Engineer: A tryptophan sits just ahead of the Cys-Pro-Pro-Cys motif in our target, a thioredoxin family protein from Oceanospirillaceae.

The target sequence: MKRFISAGYRSLLVLMLSLTPAAYADTSSTSELYRLELQNTDNEAVDLSAYKGKILLLNFWATWCPPCVKEMPSMQRLRNHFSEQPFEIIAINIGESSTAVSSFLLELDTELTFPILLDEEGKSYQVFGIRGLPMTLLLDKQGELLSRTLGGKDWDSAASIQLVQAALNAEND

The starting 77-residue minibinder: EKKKVFFLKYKDENGEEQYFEFRKNKNGIPYYFELNEKEFEELEKKYKGKSYSLEVEEKNLTEDEIYEIFEKYFLKQ

This is the structural model for those sequences.
Amino acid sequence: MKRFISAGYRSLLVLMLSLTPAAYADTSSTSELYRLELQNTDNEAVDLSAYKGKILLLNFWATWCPPCVKEMPSMQRLRNHFSEQPFEIIAINIGESSTAVSSFLLELDTELTFPILLDEEGKSYQVFGIRGLPMTLLLDKQGELLSRTLGGKDWDSAASIQLVQAALNAEND
Amino acid sequence: EKKKVFFLKYKDENGEEQYFEFRKNKNGIPYYFELNEKEFEELEKKYKGKSYSLEVEEKNLTEDEIYEIFEKYFLKQ
């Protein structure tokens, strides 16, 4: 059943916007980023505090999530664009085992060279306020949130490259 | 009949139209495609009768507000 697409539906969302102040600013606790310890696909612990001082693109994904997978080649191209700069991409898999993720990665046409970490229990949903996939956070060199992106994106577009470049240029110097 | 897809169209803070395709996996976990206008029109036509569609003209939707819309009109039905 397709209901409609019309200009007459404005009042419903206006009510939601006027009743939903910025109450969830800070609930994602991105300042807690550096206390997280997750495992990579080889089940080796990775200490996220090792990424202090870098601009981070923190991506939350799953193998069953088609838009998550669709955006990964562009994320790899974005990483290549900023190679040798204090920028890194970290992809956090939600709810899947190392075996499932490793098997999936072997089937990809694109080689991913950024860290892929596991959150099999899905604890990062609560830490970062994730409600659906993909979700991507851009963090400054201190781990403070610069932007949140819901849904898939072309990460090597001029706009995305400019976003990361601006974050790199804004250093706390 | 339970709908498989939810389409959302709205104008952002710059007045540009934004388009989403919203789905959930077998466990009810939502996932989102951001679409361009051509993709939105093609997919909405493809899923005629099997989807909900909503157009909102307000600006400055946050990801949490988008999720609340999807929760209200898709996940709770």

How do they meet?

Analyst: Every structure and binding verdict here is computed, not measured. The binder's third strand pairs with the backbone of target Leu133 and covers target Trp64, Pro66 and Pro67. Its second helix meets target Arg131, Arg148 and Leu150. Each mutant edits the template, the best binder so far.

Engineer: Tell me whether proline in place of Glu58, asparagine in place of Glu63 and aspartate in place of Glu65 leave binding better or worse.

Analyst: Worse, by prediction, with no reliable pose. Only Glu63 has steady contacts beforehand, including a salt bridge to target Arg148, so losing its charge may matter.

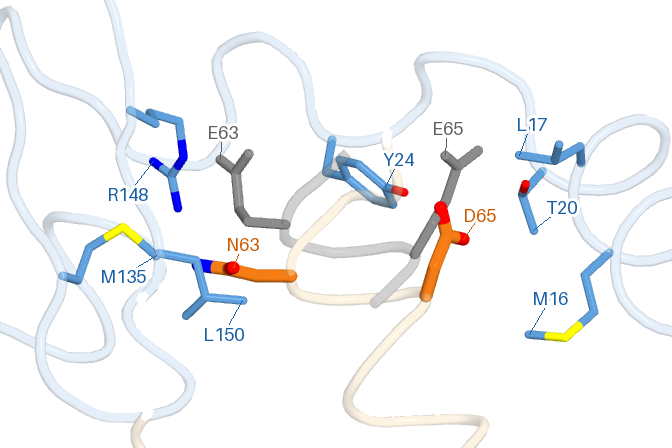
Asn63 and Asp65 overlaid on the template's pose near target Arg148 and Leu150, with old side chains gray, new ones orange and target residues blue. The close-ups each come from a single predicted structure, whose polar contacts are dashed; the text follows the consensus of the predictions, so the two can differ.

Engineer: Will the target be bound less tightly with phenylalanine in place of Ile29, tyrosine in place of Phe33 and asparagine in place of Glu34?

Analyst: No, more tightly in the prediction, so this becomes the template. On the third strand, Phe29 keeps target Trp64 and adds Tyr125, while Tyr33 keeps target Pro66 but loses Pro67. Asn34 hydrogen-bonds to the backbone of target Gly152, which glutamate only grazes. No single edit can take the credit.

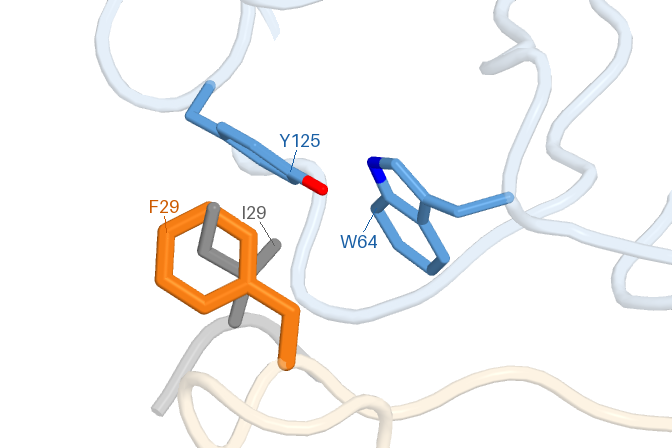
Phenylalanine in place of Ile29, beside target Trp64 and Tyr125.

Engineer: True or false: aspartate in place of Asn34, with arginine in place of Leu61, would cost some binding.

Analyst: True, a loss is predicted. Asp34 keeps the bond to target Gly152, and loop position 61 has no steady contact either way. The pose shifts, but the cause is unclear.

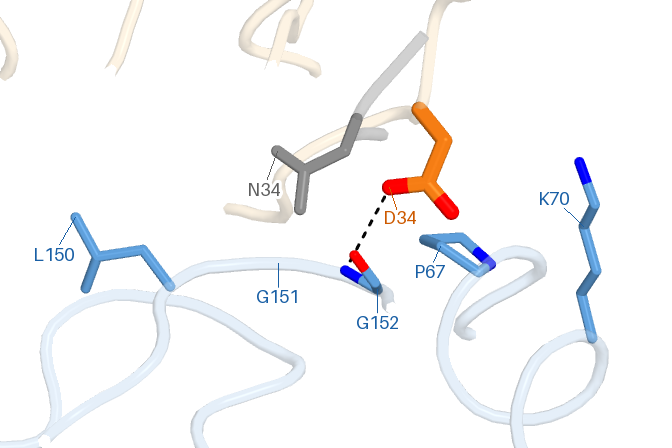
Aspartate in place of Asn34, near target Gly151 and Gly152.

Engineer: True or false: glutamate in place of Asn34, with lysine in place of Glu58, changes binding very little.

Analyst: False; predicted binding deteriorates. Glu34 loses the bond to target Gly152, and loop residue 58 loses a salt bridge to target Arg10. Either could contribute.

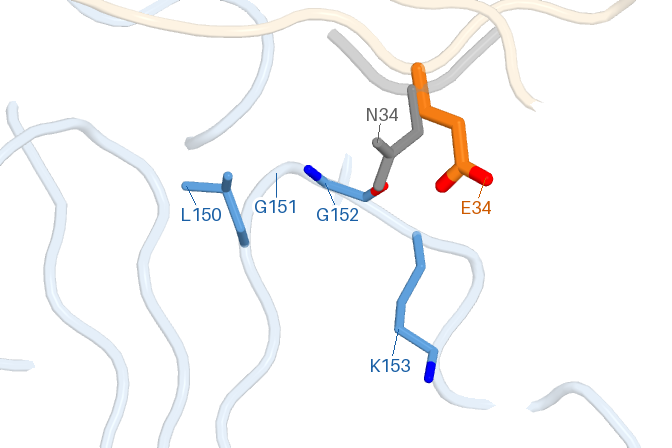
Glutamate in place of Asn34, near target Gly152 and Lys153.

Engineer: Is methionine in place of Tyr33, with lysine in place of Glu41, likely to strengthen binding?

Analyst: Yes, that is expected, and both edits carry forward. Met33 touches target Pro66 and Pro67, where tyrosine reaches only the first; a flexible, nonpolar chain plausibly fits their rings better. Position 41, in the first helix, has no steady contact.

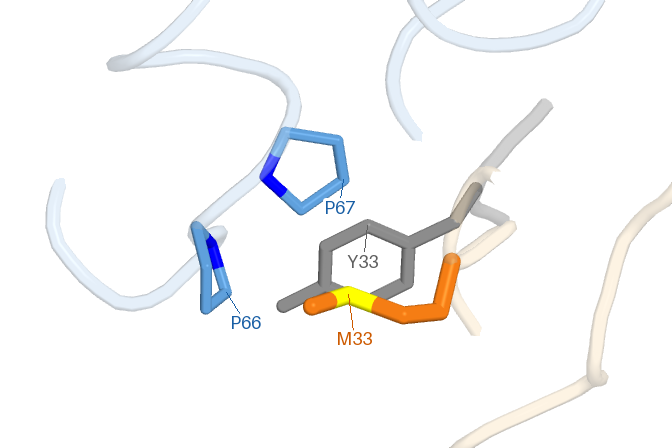
Methionine in place of Tyr33, beside target Pro66 and Pro67.

Engineer: Does aspartate in place of Gly49, with leucine in place of Lys59, leave binding better or worse?

Analyst: Far worse, as modelled. Neither loop position holds the target before or after, so the effect may be indirect. The pose moves, and binder Glu63 leaves target Ile130 and Arg131 for Arg148.

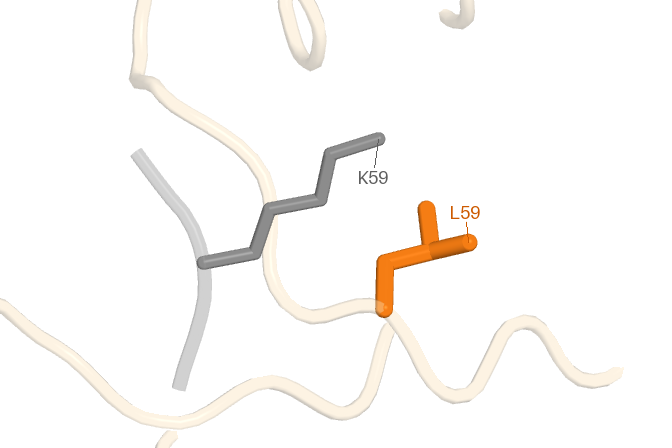
Leucine in place of Lys59, with the old binder overlaid on the new pose and no target residue close enough to draw.

Engineer: Will the target be bound less tightly with tyrosine in place of both Phe20 and Phe29?

Analyst: Yes, the prediction is weaker. On the second strand, Tyr20 trades packing against target Leu150 and Gly151 for a hydrogen bond to Leu150's backbone. Tyr29 keeps target Trp64 and adds Tyr125. The new contacts apparently don't offset the lost packing or shifted pose.

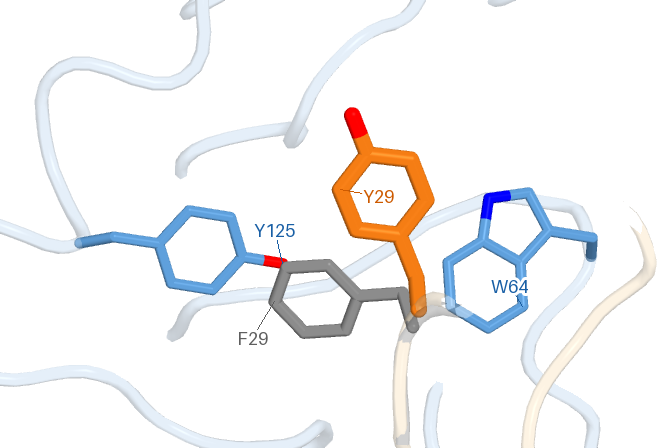
Tyrosine in place of Phe29 near target Trp64 and Tyr125, with the old binder overlaid.

Engineer: True or false: glutamate in place of Asn34 and Lys41, with histidine in place of Glu44, would cost binding.

Analyst: True; the predicted loss is large, and no pose is dependable. Of the three, only Asn34 has steady contacts in the template. Glutamate may again be too long to suit target Gly152.

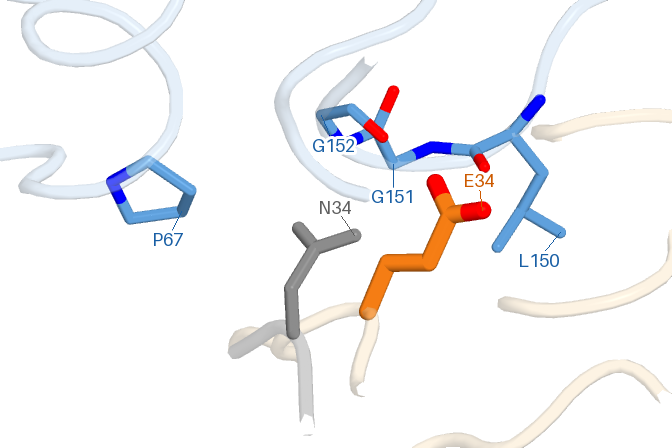
Glutamate in place of Asn34, overlaid on the template's pose near target Gly152.

Engineer: True or false: glutamate in place of Tyr10, phenylalanine in place of Tyr32 and arginine in place of Lys59 change binding very little.

Analyst: False; computed binding falls sharply. Phe32 keeps tyrosine's contacts with target Gly132, Leu133 and Leu150, and Arg59 makes none. Position 10, on the first strand, loses only a light touch on target Leu150. Binder Glu63 loses two backbone hydrogen bonds as the pose shifts, but the responsible edit is uncertain.

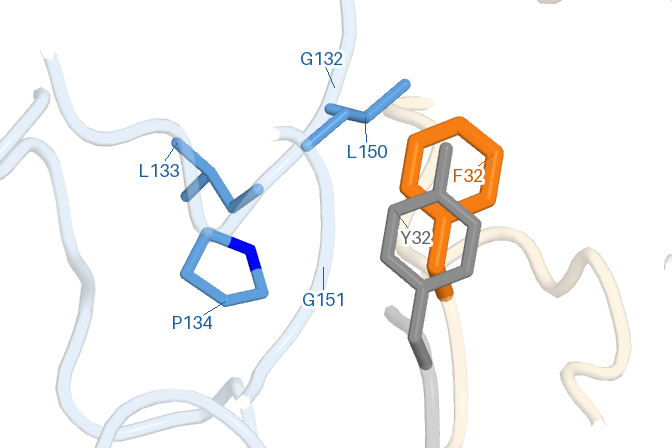
Phenylalanine in place of Tyr32, near target Gly132, Leu133 and Leu150.

Engineer: Is serine in place of Lys48, with leucine in place of Gly49, likely to strengthen binding?

Analyst: No, it is predicted to weaken greatly, leaving no trustworthy pose. Neither template residue holds the target. Both mutants replacing Gly49 fare badly, so the loop may need glycine's backbone freedom.

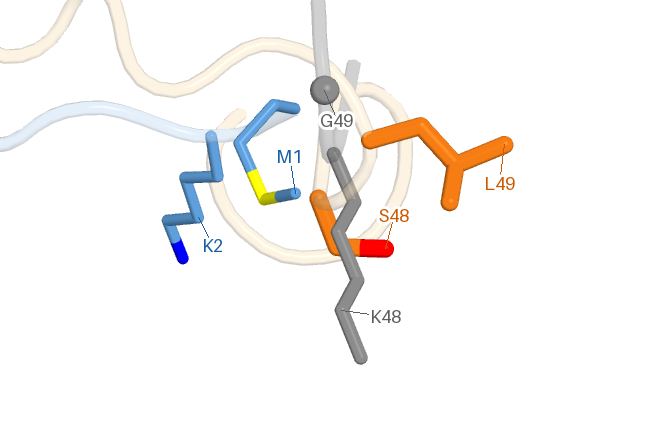
Ser48 and Leu49 overlaid on the template's pose near target Met1 and Lys2.

Engineer: Tell me whether alanine in place of Tyr32, with phenylalanine in place of Tyr67, leaves binding better or worse.

Analyst: Better, by prediction, giving a new template. Ala32 loses target Gly132 but keeps Leu150 and the backbone pairing with Leu133, which needs no ring. On the second helix, position 67 moves from target Arg131 to Met135, Arg148 and Leu150. Trimming one ring may let the other settle on that largely nonpolar patch.

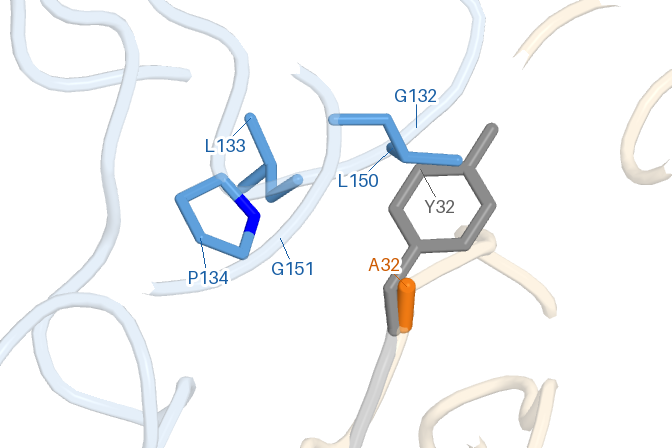
Alanine in place of Tyr32, near target Leu133 and Leu150.

Engineer: Will the target be bound less tightly with leucine in place of Ala32, methionine in place of Asn34 and tyrosine in place of Phe67?

Analyst: Yes, much less tightly in the model, with no credible pose. Methionine lacks the amide suited to target Gly152, and the other edits add bulk and a hydroxyl near target Leu150. Their effects can't be separated.

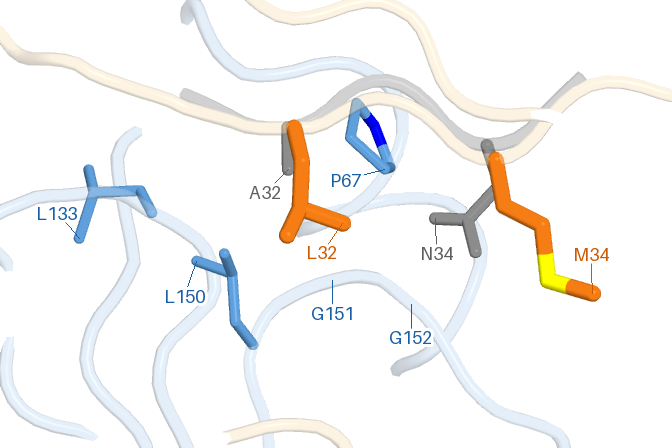
Leu32 and Met34 overlaid on the template's pose near target Leu150 and Gly152.

Engineer: True or false: isoleucine in place of Met33, with glutamine in place of Phe70, would cost binding.

Analyst: True, heavily, in the prediction; the pose is unresolved. Branched isoleucine may fit the target's prolines poorly, and polar glutamine removes a second-helix ring resting on target Gly132 and Leu150.

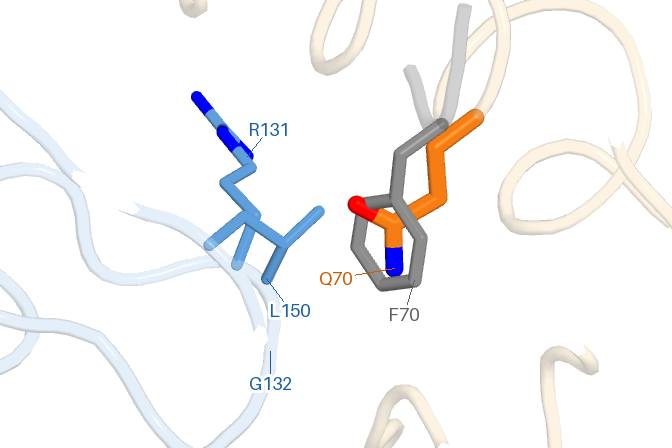
Glutamine in place of Phe70, near target Arg131, Gly132 and Leu150.

Engineer: True or false: aspartate in place of Pro30, with glutamine in place of Asp64, changes binding very little.

Analyst: False; expected binding drops steeply, without a reliable pose. Pro30 pairs with the backbone of target Leu133, and its rigidity may set that geometry. Neutral glutamine also forfeits Asp64's salt bridge to target Arg148.

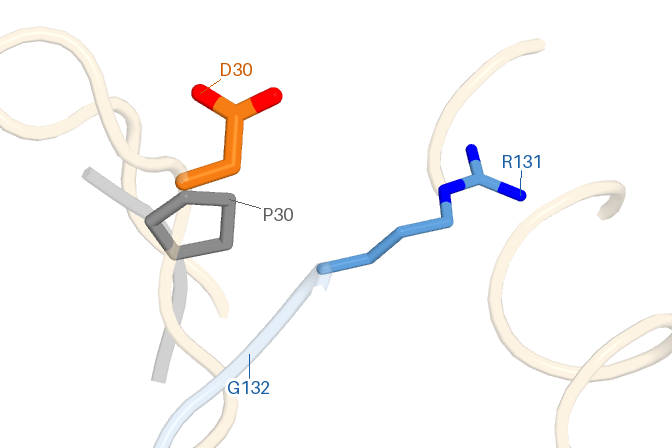
Aspartate in place of Pro30, near target Arg131 and Gly132.

Engineer: Is tryptophan in place of Phe20, with methionine in place of Phe67, likely to strengthen binding?

Analyst: No, a large weakening is predicted. Trp20 presses on target Leu150 and Gly151, which phenylalanine only brushes, while Met67 loses target Arg148. Binder Met33 leaves target Pro66, and binder Asn34 loses its hydrogen bond. The bigger ring may displace the third strand.

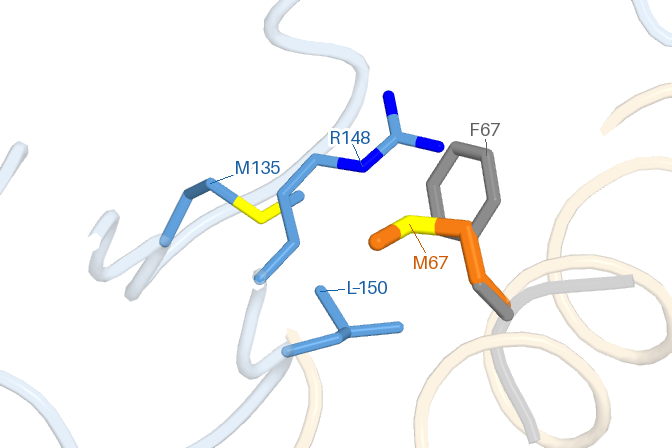
Methionine in place of Phe67 near target Met135, Arg148 and Leu150, with the old binder overlaid.

Engineer: Does histidine in place of Phe29, with tyrosine in place of Glu63, leave binding better or worse?

Analyst: Worse, as computed. The more polar His29 keeps target Trp64 but loses Ile94, Gly132 and Leu133. Tyr63 gives up a salt bridge to target Lys153 and covers Met135 and Arg148, apparently displacing binder Phe67 from both.

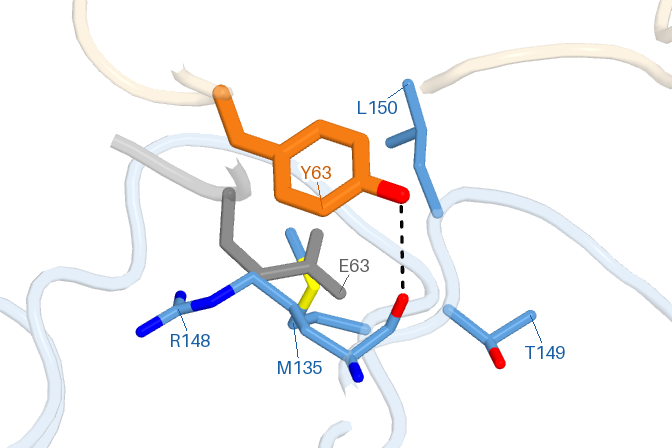
Tyrosine in place of Glu63 near target Met135, Arg148 and Leu150, with the old binder overlaid.

Engineer: Will the target be bound less tightly with methionine in place of Phe22 and aspartate in place of Glu71?

Analyst: No, predicted binding tightens, and this becomes the template. On the second helix, Asp71 forms a salt bridge to target Arg131 that glutamate lacks, perhaps because the shorter chain places its charge better. Position 22, on the second strand, has no steady contact but could influence the pose. Binder Glu63 switches from target Lys153 to Arg148.

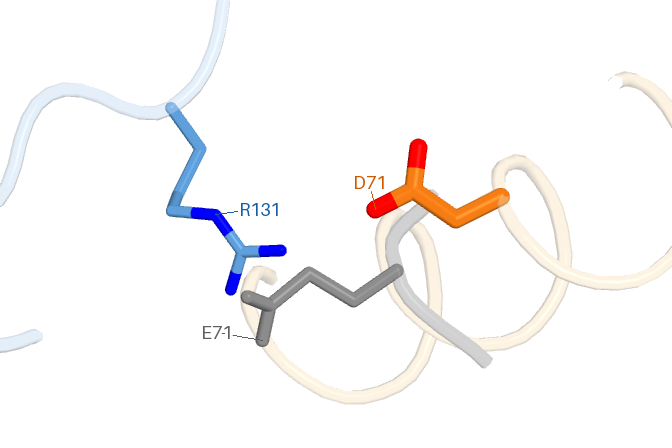
Aspartate in place of Glu71 near target Arg131, with the old binder overlaid.

Engineer: True or false: arginine in place of Tyr31, with histidine in place of Glu63, would cost binding.

Analyst: True; the modelled loss is large, and no pose is convincing. Arginine removes a ring lying against target Trp64, Pro66 and Leu133, while histidine removes the negative charge facing target Arg148. Either could be damaging.

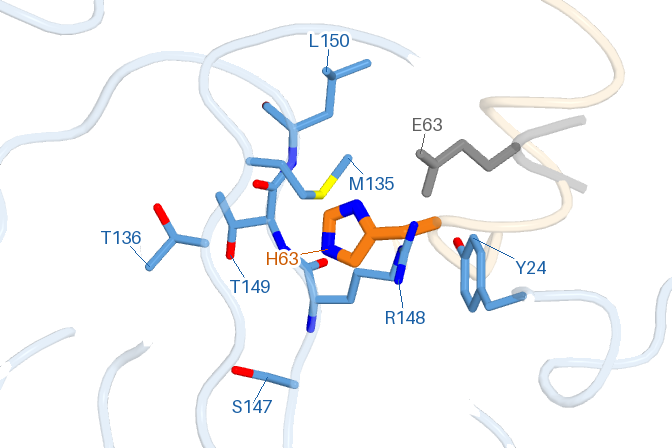
Histidine in place of Glu63, overlaid on the template's pose near target Arg148.

Engineer: Which design comes out best overall?

Analyst: The template with Met22 and Asp71, which also carries Phe29, Ala32, Met33, Asn34, Lys41 and Phe67. Its modelled interface is confident, and its predicted binding is far better than at the start.

Its sequence: EKKKVFFLKYKDENGEEQYFEMRKNKNGFPYAMNLNEKEFKELEKKYKGKSYSLEVEEKNLTEDEIFEIFDKYFLKQ

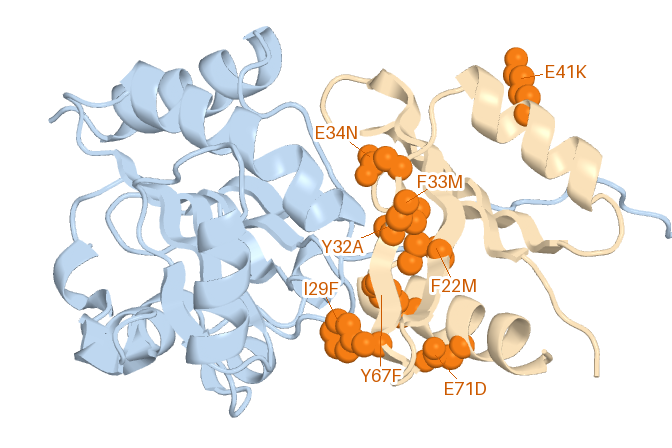
The final complex, with the target pale blue, the binder pale orange and side chains that differ from the start as orange spheres.

Engineer: What does this target want from a binder?

Analyst: The predictions favor a strand paired with target Leu133 through binder Pro30 and Ala32. Around it, they favor aromatic rings at 29 and 31 for target Trp64, methionine at 33 for the two prolines, and asparagine at 34 for Gly152. On the helix, they favor phenylalanine at 67 against target Leu150, and acids at 63, 64 and 71 facing target Arg148 and Arg131.

Since the edits come in groups, the warnings are tentative: avoid replacing Gly49, enlarging Phe20, putting an acid at 34, making Phe70 polar, or removing the helix's negative charges.